Student: One residue on this target, 50S ribosomal protein L7/L12, catches my eye: an acidic glutamate close to the end of the chain, beside a run of greasy side chains. I want to know what a nanobody needs in order to hold that region. Here are the two sequences.
Target: MNKILNLLGLAKKARKLVLGTDTSVAMLKSNKLTLLVIATDASDSTYDKLEKKAYFYQVPVMYKFTTEELSNALGVNQVKVIGITDAGFASAILKEVERGDF
Starting nanobody: QVQLQESGGGLVQAGGSLRLSCAASGNPISLFIMGWYRQAPGKERELVASIALLGNTNYADSVKGRFTISRDNAKNTVYLQMNSLKPEDTAVYYCAATNRVGLRGGSRPDDYYPYWGQGTQVTVSS

In silico complex, binder last:
């Protein structure tokens, strides 16, 4: 089990993330997102819309996992966009990302 | 949007040192992964060094132990300290920024880094 995907699963169980584009944008506007997660196979229009808002609200954006990987980790159907609402989970996820090869 | 301006390039003899600066405006660099790329004539642009949101660094094998990337969030500036310079380090050096964390390996620089400076020339003479 990938540590980042496990952290996403734990964040969902703790009710510290939201699912979907519209809900994530609403949380961005309310200053409640700490990390935005977008599936690597999301459409270009999804990228463009969300990246502009994330830049505006100063929230980092993670691209690492496919729709299938995210959906399996969260036990949901076809999720492409996840908003992390907890600074602790966001920090833990970013720490694991930064241990990888980039 | 973030805007990037490099400075500190120039002519230096082999074995010498230079410090490149990349001043950012528009957005805090603390929100970005910052990178230095270089492009020699006739070659593809290559990653030199990067510094992630939490301060972890990555270096091309060809510069490890000689170059150091750092940042000063208060001055909104990223630095590349280049020591023990070699003629093969001659290139235009570019500062780049992305808030895209964790893209797949092998991505083209323009696909991963949407924001780029204009570049600063570094020339290392023997």
């Amino acid at each position: 089990m990938n540590k980042i995907l496990n952290l996403l699963g734990l964040a969902k169980k703790a009710r510290k993330l939201v699912l979907g584009t519209d809900t994530s944008v609403a949380m961005l506007k309310s200053n409640k997102l700490t990390l935005l997660v977008i599936a690597t196979d999301a459409s270009d229009s999804t990228y463009d819309k969300l990246e502009k808002k994330a830049y505006f609200y100063q929230v980092p954006v993670m691209y690492k996992f496919t729709t299938e990987e995210l959906s399996n980790a969260l036990g949901v159907n076809q999720v492409k966009v996840i908003g992390i609402t907890d600074a602790g989970f966001a920090s833990a996820i970013l720490k694991e990302v930064e241990r990888g090869d980039f | 949007q973030v805007q990037l301006q490099e400075s500190g390039g120039g002519l230096v003899q082999a074995g010498g040192s230079l410090r490149l600066s990349c001043a950012a405006s528009g957005n805090p660099i603390s929100l970005f992964i910052m990178g230095w790329y270089r492009q020699a004539p006739g070659k593809e642009r290559e990653l030199v060094a990067s510094i992630a949101l939490l301060g972890n660094t990555n270096y091309a094998d060809s510069v490890k132990g000689r170059f150091t990337i750092s940042r000063d969030n208060a001055k909104n500036t990223v630095y590349l300290q280049m020591n023990s310079l070699k003629p093969e380090d001659t290139a235009v050096y570019y500062c780049a920024a992305t808030n895209r964390v964790g893209l797949r390996g092998g991505s083209r620089p323009d696909d991963y880094y949407p924001y780029w400076g204009q570049g600063t020339q570094v020339t290392v003479s023997s």

Tutor: That glutamate is E98 of the target, counting straight along the chain, as I do for the nanobody too. In the starting model, the binder's second loop gathers around it: L53 and L54 make backbone hydrogen bonds to E98, and N56 hydrogen-bonds it as well. L54 also lies against the target's L94 and K95. The first loop reaches Q58 and Y55 with L31 and F32. In the long third loop, R100 forms a salt bridge with the target's E51, while N99 and V101 pair backbone to backbone with V61. All of this is modelled: the structures, and the direction of every change in binding, come from computation, and no measurement has confirmed them.

Student: Start with L to F at position 54, in the second loop. True or false: the binder no longer holds the target as well as the reference?

Tutor: False; it is predicted to bind about equally well, so the reference stays. F54 keeps the contacts L54 had with L94, K95 and E98, including the backbone hydrogen bond. Nearby, N56 loses its contacts with E98. Both side chains are large and greasy, which probably explains why the swap is tolerated.

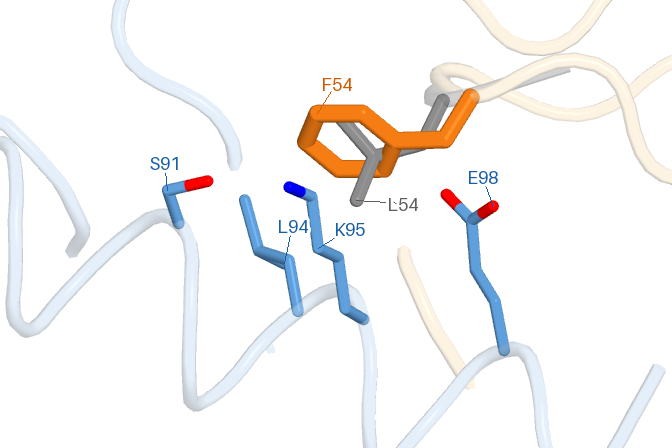
L to F at position 54 beside target residues S91, L94, K95 and E98, with the old side chain gray, the new one orange and the target blue. Each close-up shows one of several predicted models, with close polar atoms joined by dashes; a bond that most other predictions lack is treated as absent in the text.

Student: Next, three together: S to Y at position 50, N to Q at position 99 and L to I at position 103. Would this variant bind less well than the reference?

Tutor: No, about as well, by prediction, and the reference is unchanged. Y50 only grazes the target's F102, as S50 did. Q99 still touches Y55 and pairs with V61, and its side chain adds a hydrogen bond to the backbone of V59. I103 makes only slight contact with Y63 and F102. One extra polar contact may simply be too little to shift the balance.

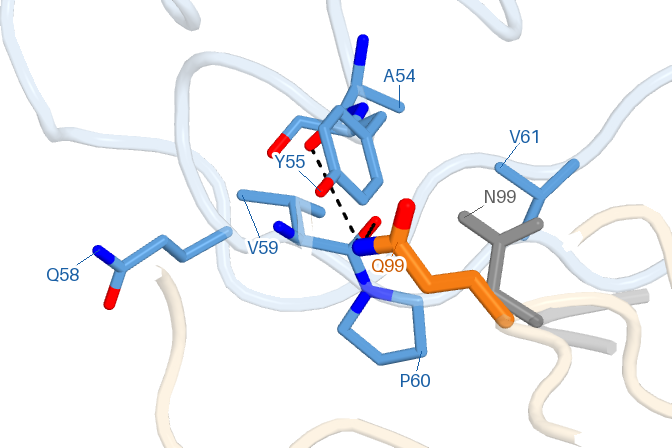
N to Q at position 99, near target residues A54, Y55, Q58, V59, P60 and V61.

Student: Now N to L at position 99, V to M at position 101 and L to V at position 103. Gain, loss or neutral?

Tutor: Neutral, as predicted; nothing is carried forward. L99 and M101 keep the contacts of the residues they replace: L99 with Y55 and V61, M101 with V61, M62, Y63, L94 and V97. V103 merely brushes T40 and Y63. Elsewhere, the binder's I33 gains contact with F102 while N56 loses its hydrogen bond to E98. The similar contacts fit the similar ranking.

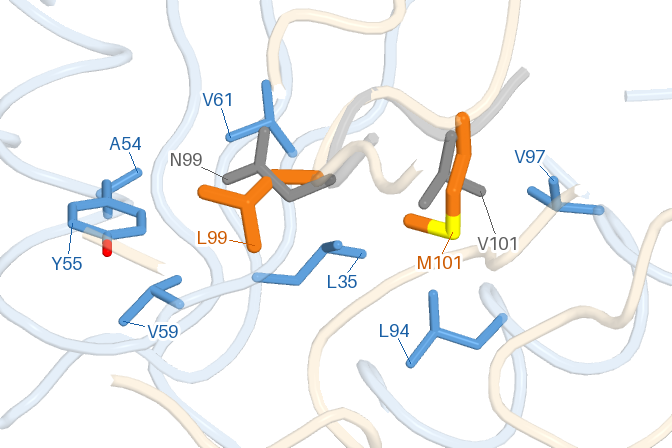
V to M at position 101 and N to L at position 99, with target residues L35, A54, Y55, V59, V61, L94 and V97.

Student: Then F to E at position 32 in the first loop, with G to E at position 55 in the second. Is that pair neutral for binding?

Tutor: No, it is predicted to be detrimental, so the reference stands. Before the change, F32 lies against Y55 of the target and G55 sits at the edge of E98. The model finds no dependable placement for the variant, so its new contacts can't be read. A likely reason is charge: E32 puts a negative group where an aromatic ring had been, and E55 brings one close to the target's own glutamate. The pair doesn't say which matters more.

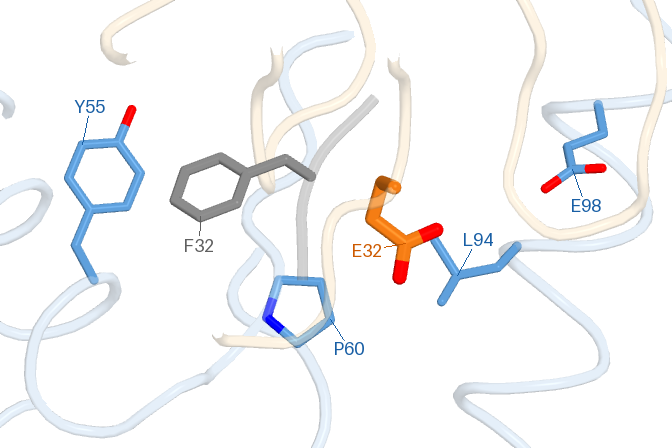
F to E at position 32, near target residues Y55, P60, L94 and E98.

Student: What about L to N at position 54 with R to A at position 100? Would that compromise the hold on the target?

Tutor: Yes, and by a large margin in the predictions; the reference remains. L54 had covered L94, K95 and E98, and R100 had a salt bridge with E51. Again no trustworthy pose emerges. Asparagine is a smaller, polar replacement for a greasy side chain, and alanine cannot make a salt bridge, so both losses are plausible causes, but they come as a pair.

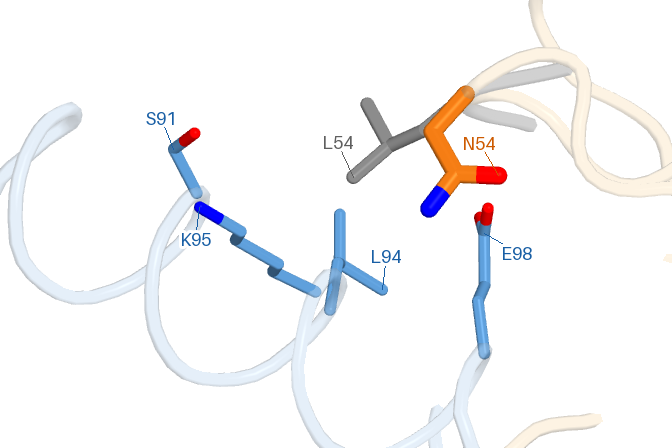
L to N at position 54, laid onto the earlier design's pose, with target residues S91, L94, K95 and E98.

Student: Next, L to R at position 31, L to I at position 103 and Y to L at position 115. True or false: this binds less well than the reference?

Tutor: False; the prediction is a tie, and the reference is kept. R31 still rests on Q58, as L31 did. I103 now pairs through its backbone with Y63. L115 hardly meets Y55, which Y115 had covered. Gains and losses may offset one another here.

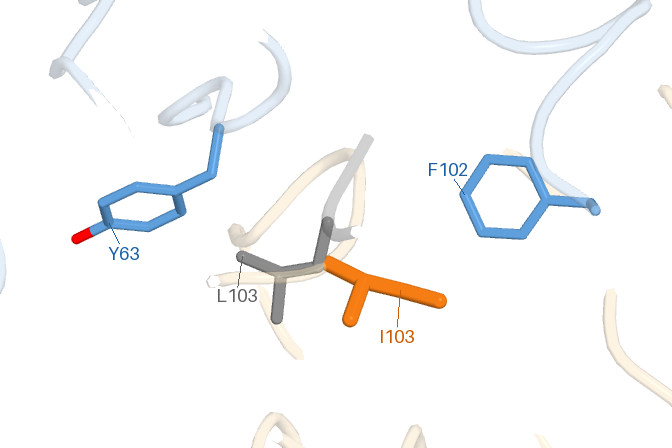
L to I at position 103, near target residues Y63 and F102.

Student: Then L to N at position 31 and N to S at position 56. Would the variant bind less well?

Tutor: No, it is predicted to bind better, and both changes go into the new reference. N31 keeps its contact with Q58 and adds a hydrogen bond to it. S56 keeps the hydrogen bond and close contact N56 had with E98, and adds one from its backbone. I33 also gains contact with F102, though V101 loses V97. Small polar side chains plausibly suit Q58 and E98, but the credit is shared.

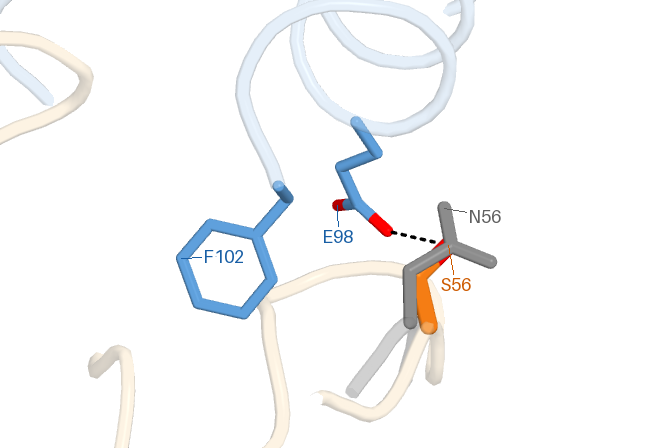
N to S at position 56, with target residues E98 and F102.

Student: From that reference, take L to H at position 54 and R to W at position 104. How would you label it?

Tutor: A loss, and a large one in the predictions; neither change is kept. H54 retains the old contacts with L94, K95 and E98 and even adds a hydrogen bond to E98. W104 settles against Y63, where R104 had only grazed T40 and Y63. But S56 loses all its contacts with E98. Histidine is more polar than leucine, which may suit the greasy side of this spot poorly, though the contacts alone don't explain so large a drop.

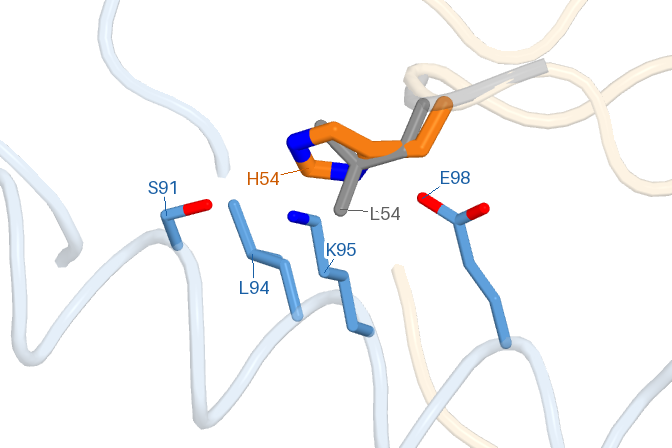
L to H at position 54, near target residues S91, L94, K95 and E98.

Student: Is F to Y at position 32, with I to Y at position 33, a neutral change?

Tutor: No, it is predicted to be detrimental, and the reference stays. Y32 has no lasting contact with the target, whereas F32 had covered Y55. Y33 still touches F102, as I33 did, and R100 loses its packing against E51. The added hydroxyl may make position 32 less comfortable against Y55, but the two tyrosines arrive together.

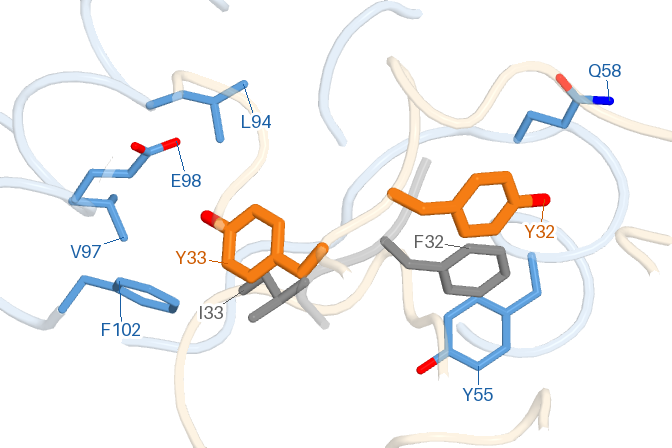
I to Y at position 33 and F to Y at position 32, with target residues Y55, Q58, L94, V97, E98 and F102.

Student: Now P to I at position 28, L to I at position 53 and N to L at position 99. Does that threaten the hold?

Tutor: Unlikely; the hold is predicted to tighten, and all three enter the reference. I28 rests properly on Q58, where P28 only grazed it. I53 keeps its contacts with P60, L94 and E98. N99 had only its backbone pairing with V61 in this reference; L99 keeps that and covers Y55 and P60. Greasy surface meeting greasy surface is a fair explanation, yet L99 made no difference in its earlier trio, so it can't claim the gain alone.

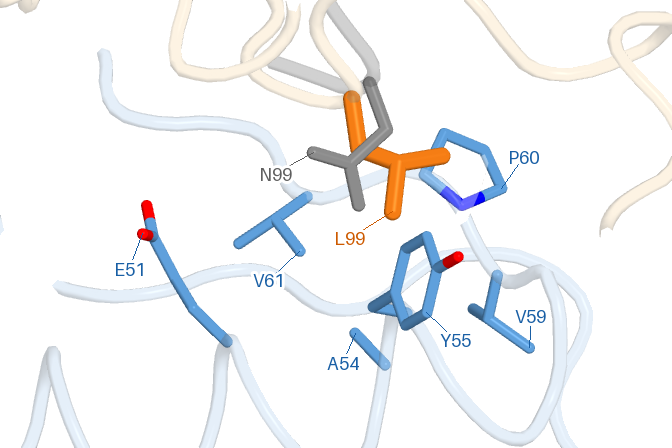
N to L at position 99, near target residues E51, A54, Y55, V59, P60 and V61.

Student: V to Y at position 101, on its own. True or false: it binds less well than the reference?

Tutor: False; it is predicted to be level, so V101 stays. Y101 keeps the backbone pairing with V61 and Y63, reaches F102 and hydrogen-bonds E98. Meanwhile I53 loses L94 and R100 loses its packing on E51. Those losses may cancel the new contacts.

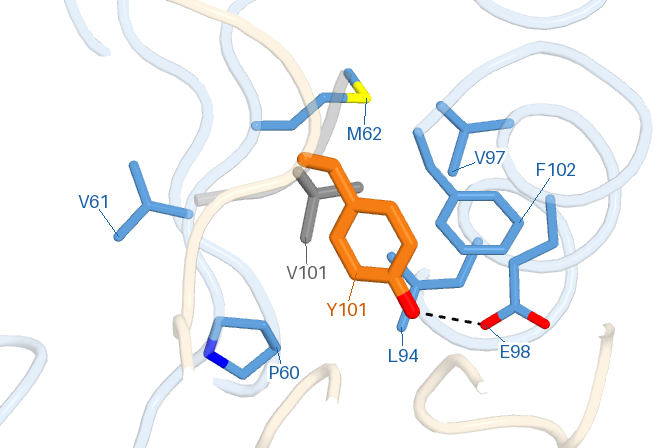
V to Y at position 101, with target residues P60, V61, M62, L94, V97, E98 and F102.

Student: Would G to Y at position 55, also alone, bind less well?

Tutor: No, about equally well, by prediction, and G55 is retained. Either residue makes only slight contact with E98. An uncharged ring is apparently tolerated here, but it gains little if it hardly meets the target.

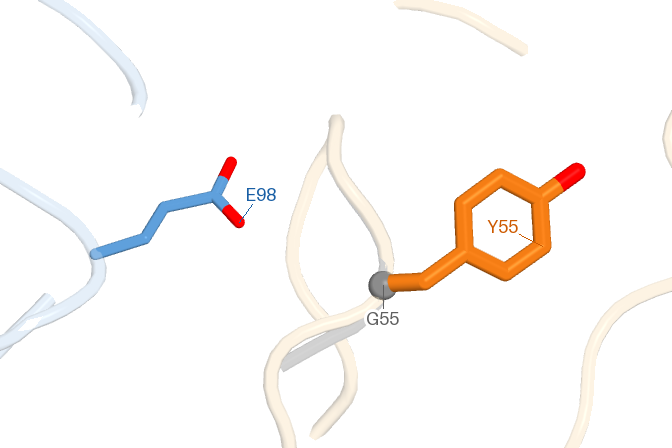
G to Y at position 55, beside target residue E98.

Student: Four at once: N to K at position 58, R to K at position 100, G to R at position 105 and P to R at position 114. Gain, loss or neutral?

Tutor: A predicted gain, and all four are carried forward. K58 still packs against F102, and its side chain now hydrogen-bonds that residue's backbone. K100 keeps the salt bridge with E51. R105 pairs backbone to backbone with T40, and R114 covers Y55; neither position had a steady contact before. Extra positive charge may favor a surface containing E51 and E98, but nothing here separates the four.

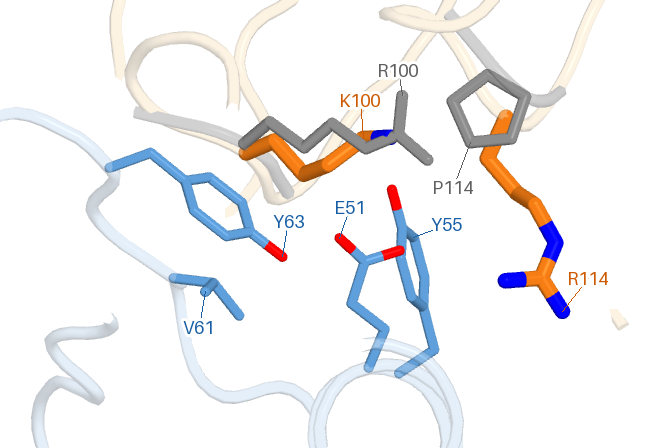
R to K at position 100 and P to R at position 114, with target residues E51, Y55, V61 and Y63.

Student: S to L at position 107, alone in the third loop. Is it neutral?

Tutor: No, it is predicted to be beneficial, and L107 joins the reference. Neither S107 nor L107 has a steady contact with the target. What shifts is nearby: R104 takes up the salt bridge with E51 and covers T40, while K100 gives that salt bridge up. The effect may be indirect, through the loop, but the contacts don't settle how.

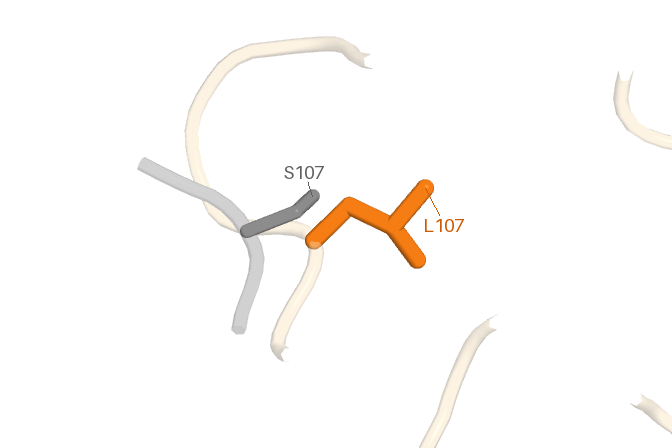
S to L at position 107, with no target residue close enough to be drawn.

Student: Would V to I at position 101 plus R to N at position 105 weaken the hold?

Tutor: Unlikely; it is predicted to stay the same, and the reference is unchanged. I101 keeps its backbone pairing with V61 and Y63, losing V97 but touching V61. N105 keeps the backbone pairing with T40 and adds a side-chain hydrogen bond to T40's backbone. Valine and isoleucine are alike in character, which fits the tie.

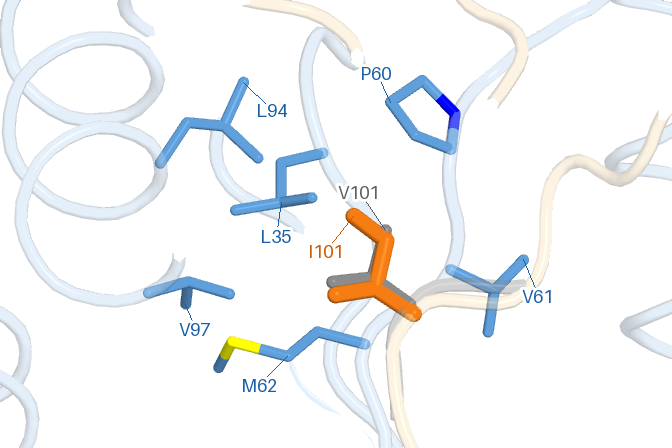
V to I at position 101, near target residues L35, P60, V61, M62, L94 and V97.

Student: I to L at position 28, by itself. True or false: the binder does worse than the reference?

Tutor: False; the prediction is a tie, and I28 stays. I28 makes a backbone hydrogen bond to Q58; L28 loses it and only grazes that residue. This contact at the rim seems to count for little.

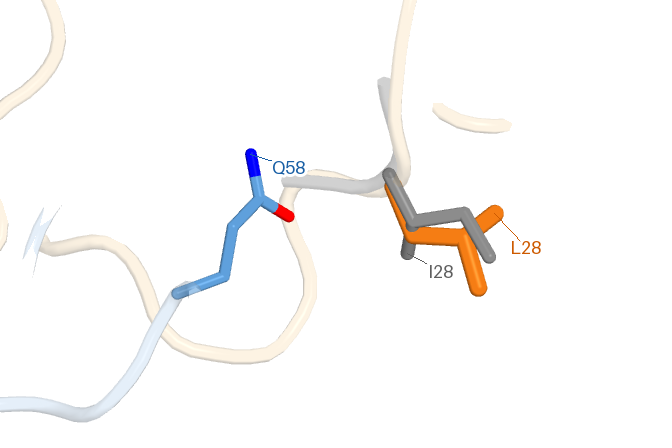
I to L at position 28, with target residue Q58.

Student: And L to Y at position 99, R to I at position 105 and Y to I at position 115. Would this trio bind less well?

Tutor: Yes, far less well, according to the predictions, so the reference holds. L99 had covered Y55, Q58, V59 and P60 while pairing with V61; R105 had paired with T40, and Y115 had rested on Y55. The variant has no reliable pose to compare. Tyrosine's larger, more polar side chain may not suit the place leucine filled, but the trio can't prove it.

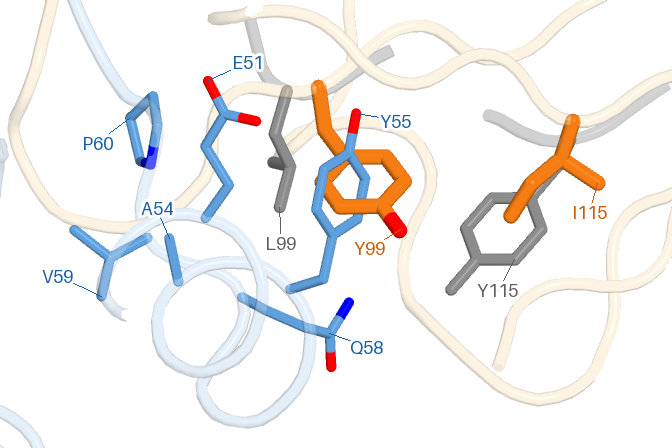
L to Y at position 99 and Y to I at position 115, laid onto the earlier design's pose, with target residues E51, A54, Y55, Q58, V59 and P60.

Student: So which design comes out on top?

Tutor: The current reference, predicted to be far better than the start. It carries I28, N31, I53, S56, K58, L99, K100, R105, L107 and R114.
Best design: QVQLQESGGGLVQAGGSLRLSCAASGNIISNFIMGWYRQAPGKERELVASIAILGSTKYADSVKGRFTISRDNAKNTVYLQMNSLKPEDTAVYYCAATLKVGLRRGLRPDDYYRYWGQGTQVTVSS

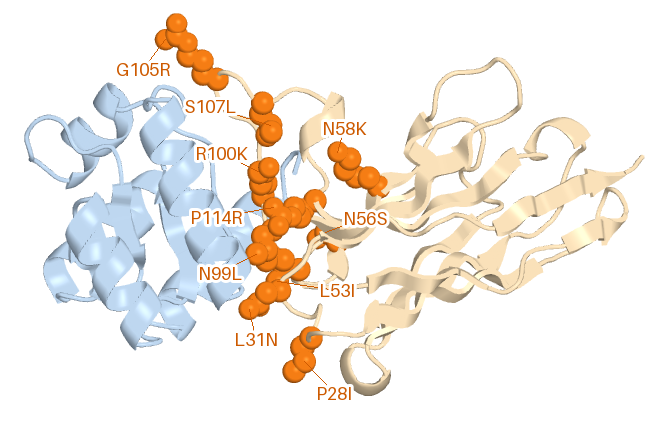
The whole complex of the best design, target pale blue and binder pale orange, with the side chains that differ from the start as orange spheres.

Student: What does this target want from a binder, then?

Tutor: The predictions favor a second loop built around E98 and L94. Position 54 wants a large greasy side chain: leucine and phenylalanine tie, while asparagine and histidine appear only in much weaker pairs. Position 56 does well with a small polar residue such as serine, bonded to E98. At position 55, avoid negative charge, with some doubt because glutamate was tried only alongside another change.

In the first loop, keep phenylalanine at position 32 against Y55; glutamate and tyrosine both sit in weaker pairs. Asparagine at position 31 suits Q58, and position 28 accepts isoleucine or leucine.

In the third loop, leucine at position 99 fits the greasy ground of Y55 and P60, and tyrosine there is a risk. Position 101 tolerates valine, methionine, isoleucine or tyrosine, all of which keep the backbone pairing with V61 and Y63. Keep a positive side chain within reach of E51, from position 100 or 104; losing one at either position coincided with a large predicted drop, though never in isolation. Lysine at position 58 and arginine at position 114 belong to a favorable group, without individual proof. And leucine at position 107 is a reminder that a residue touching nothing on the target can still matter.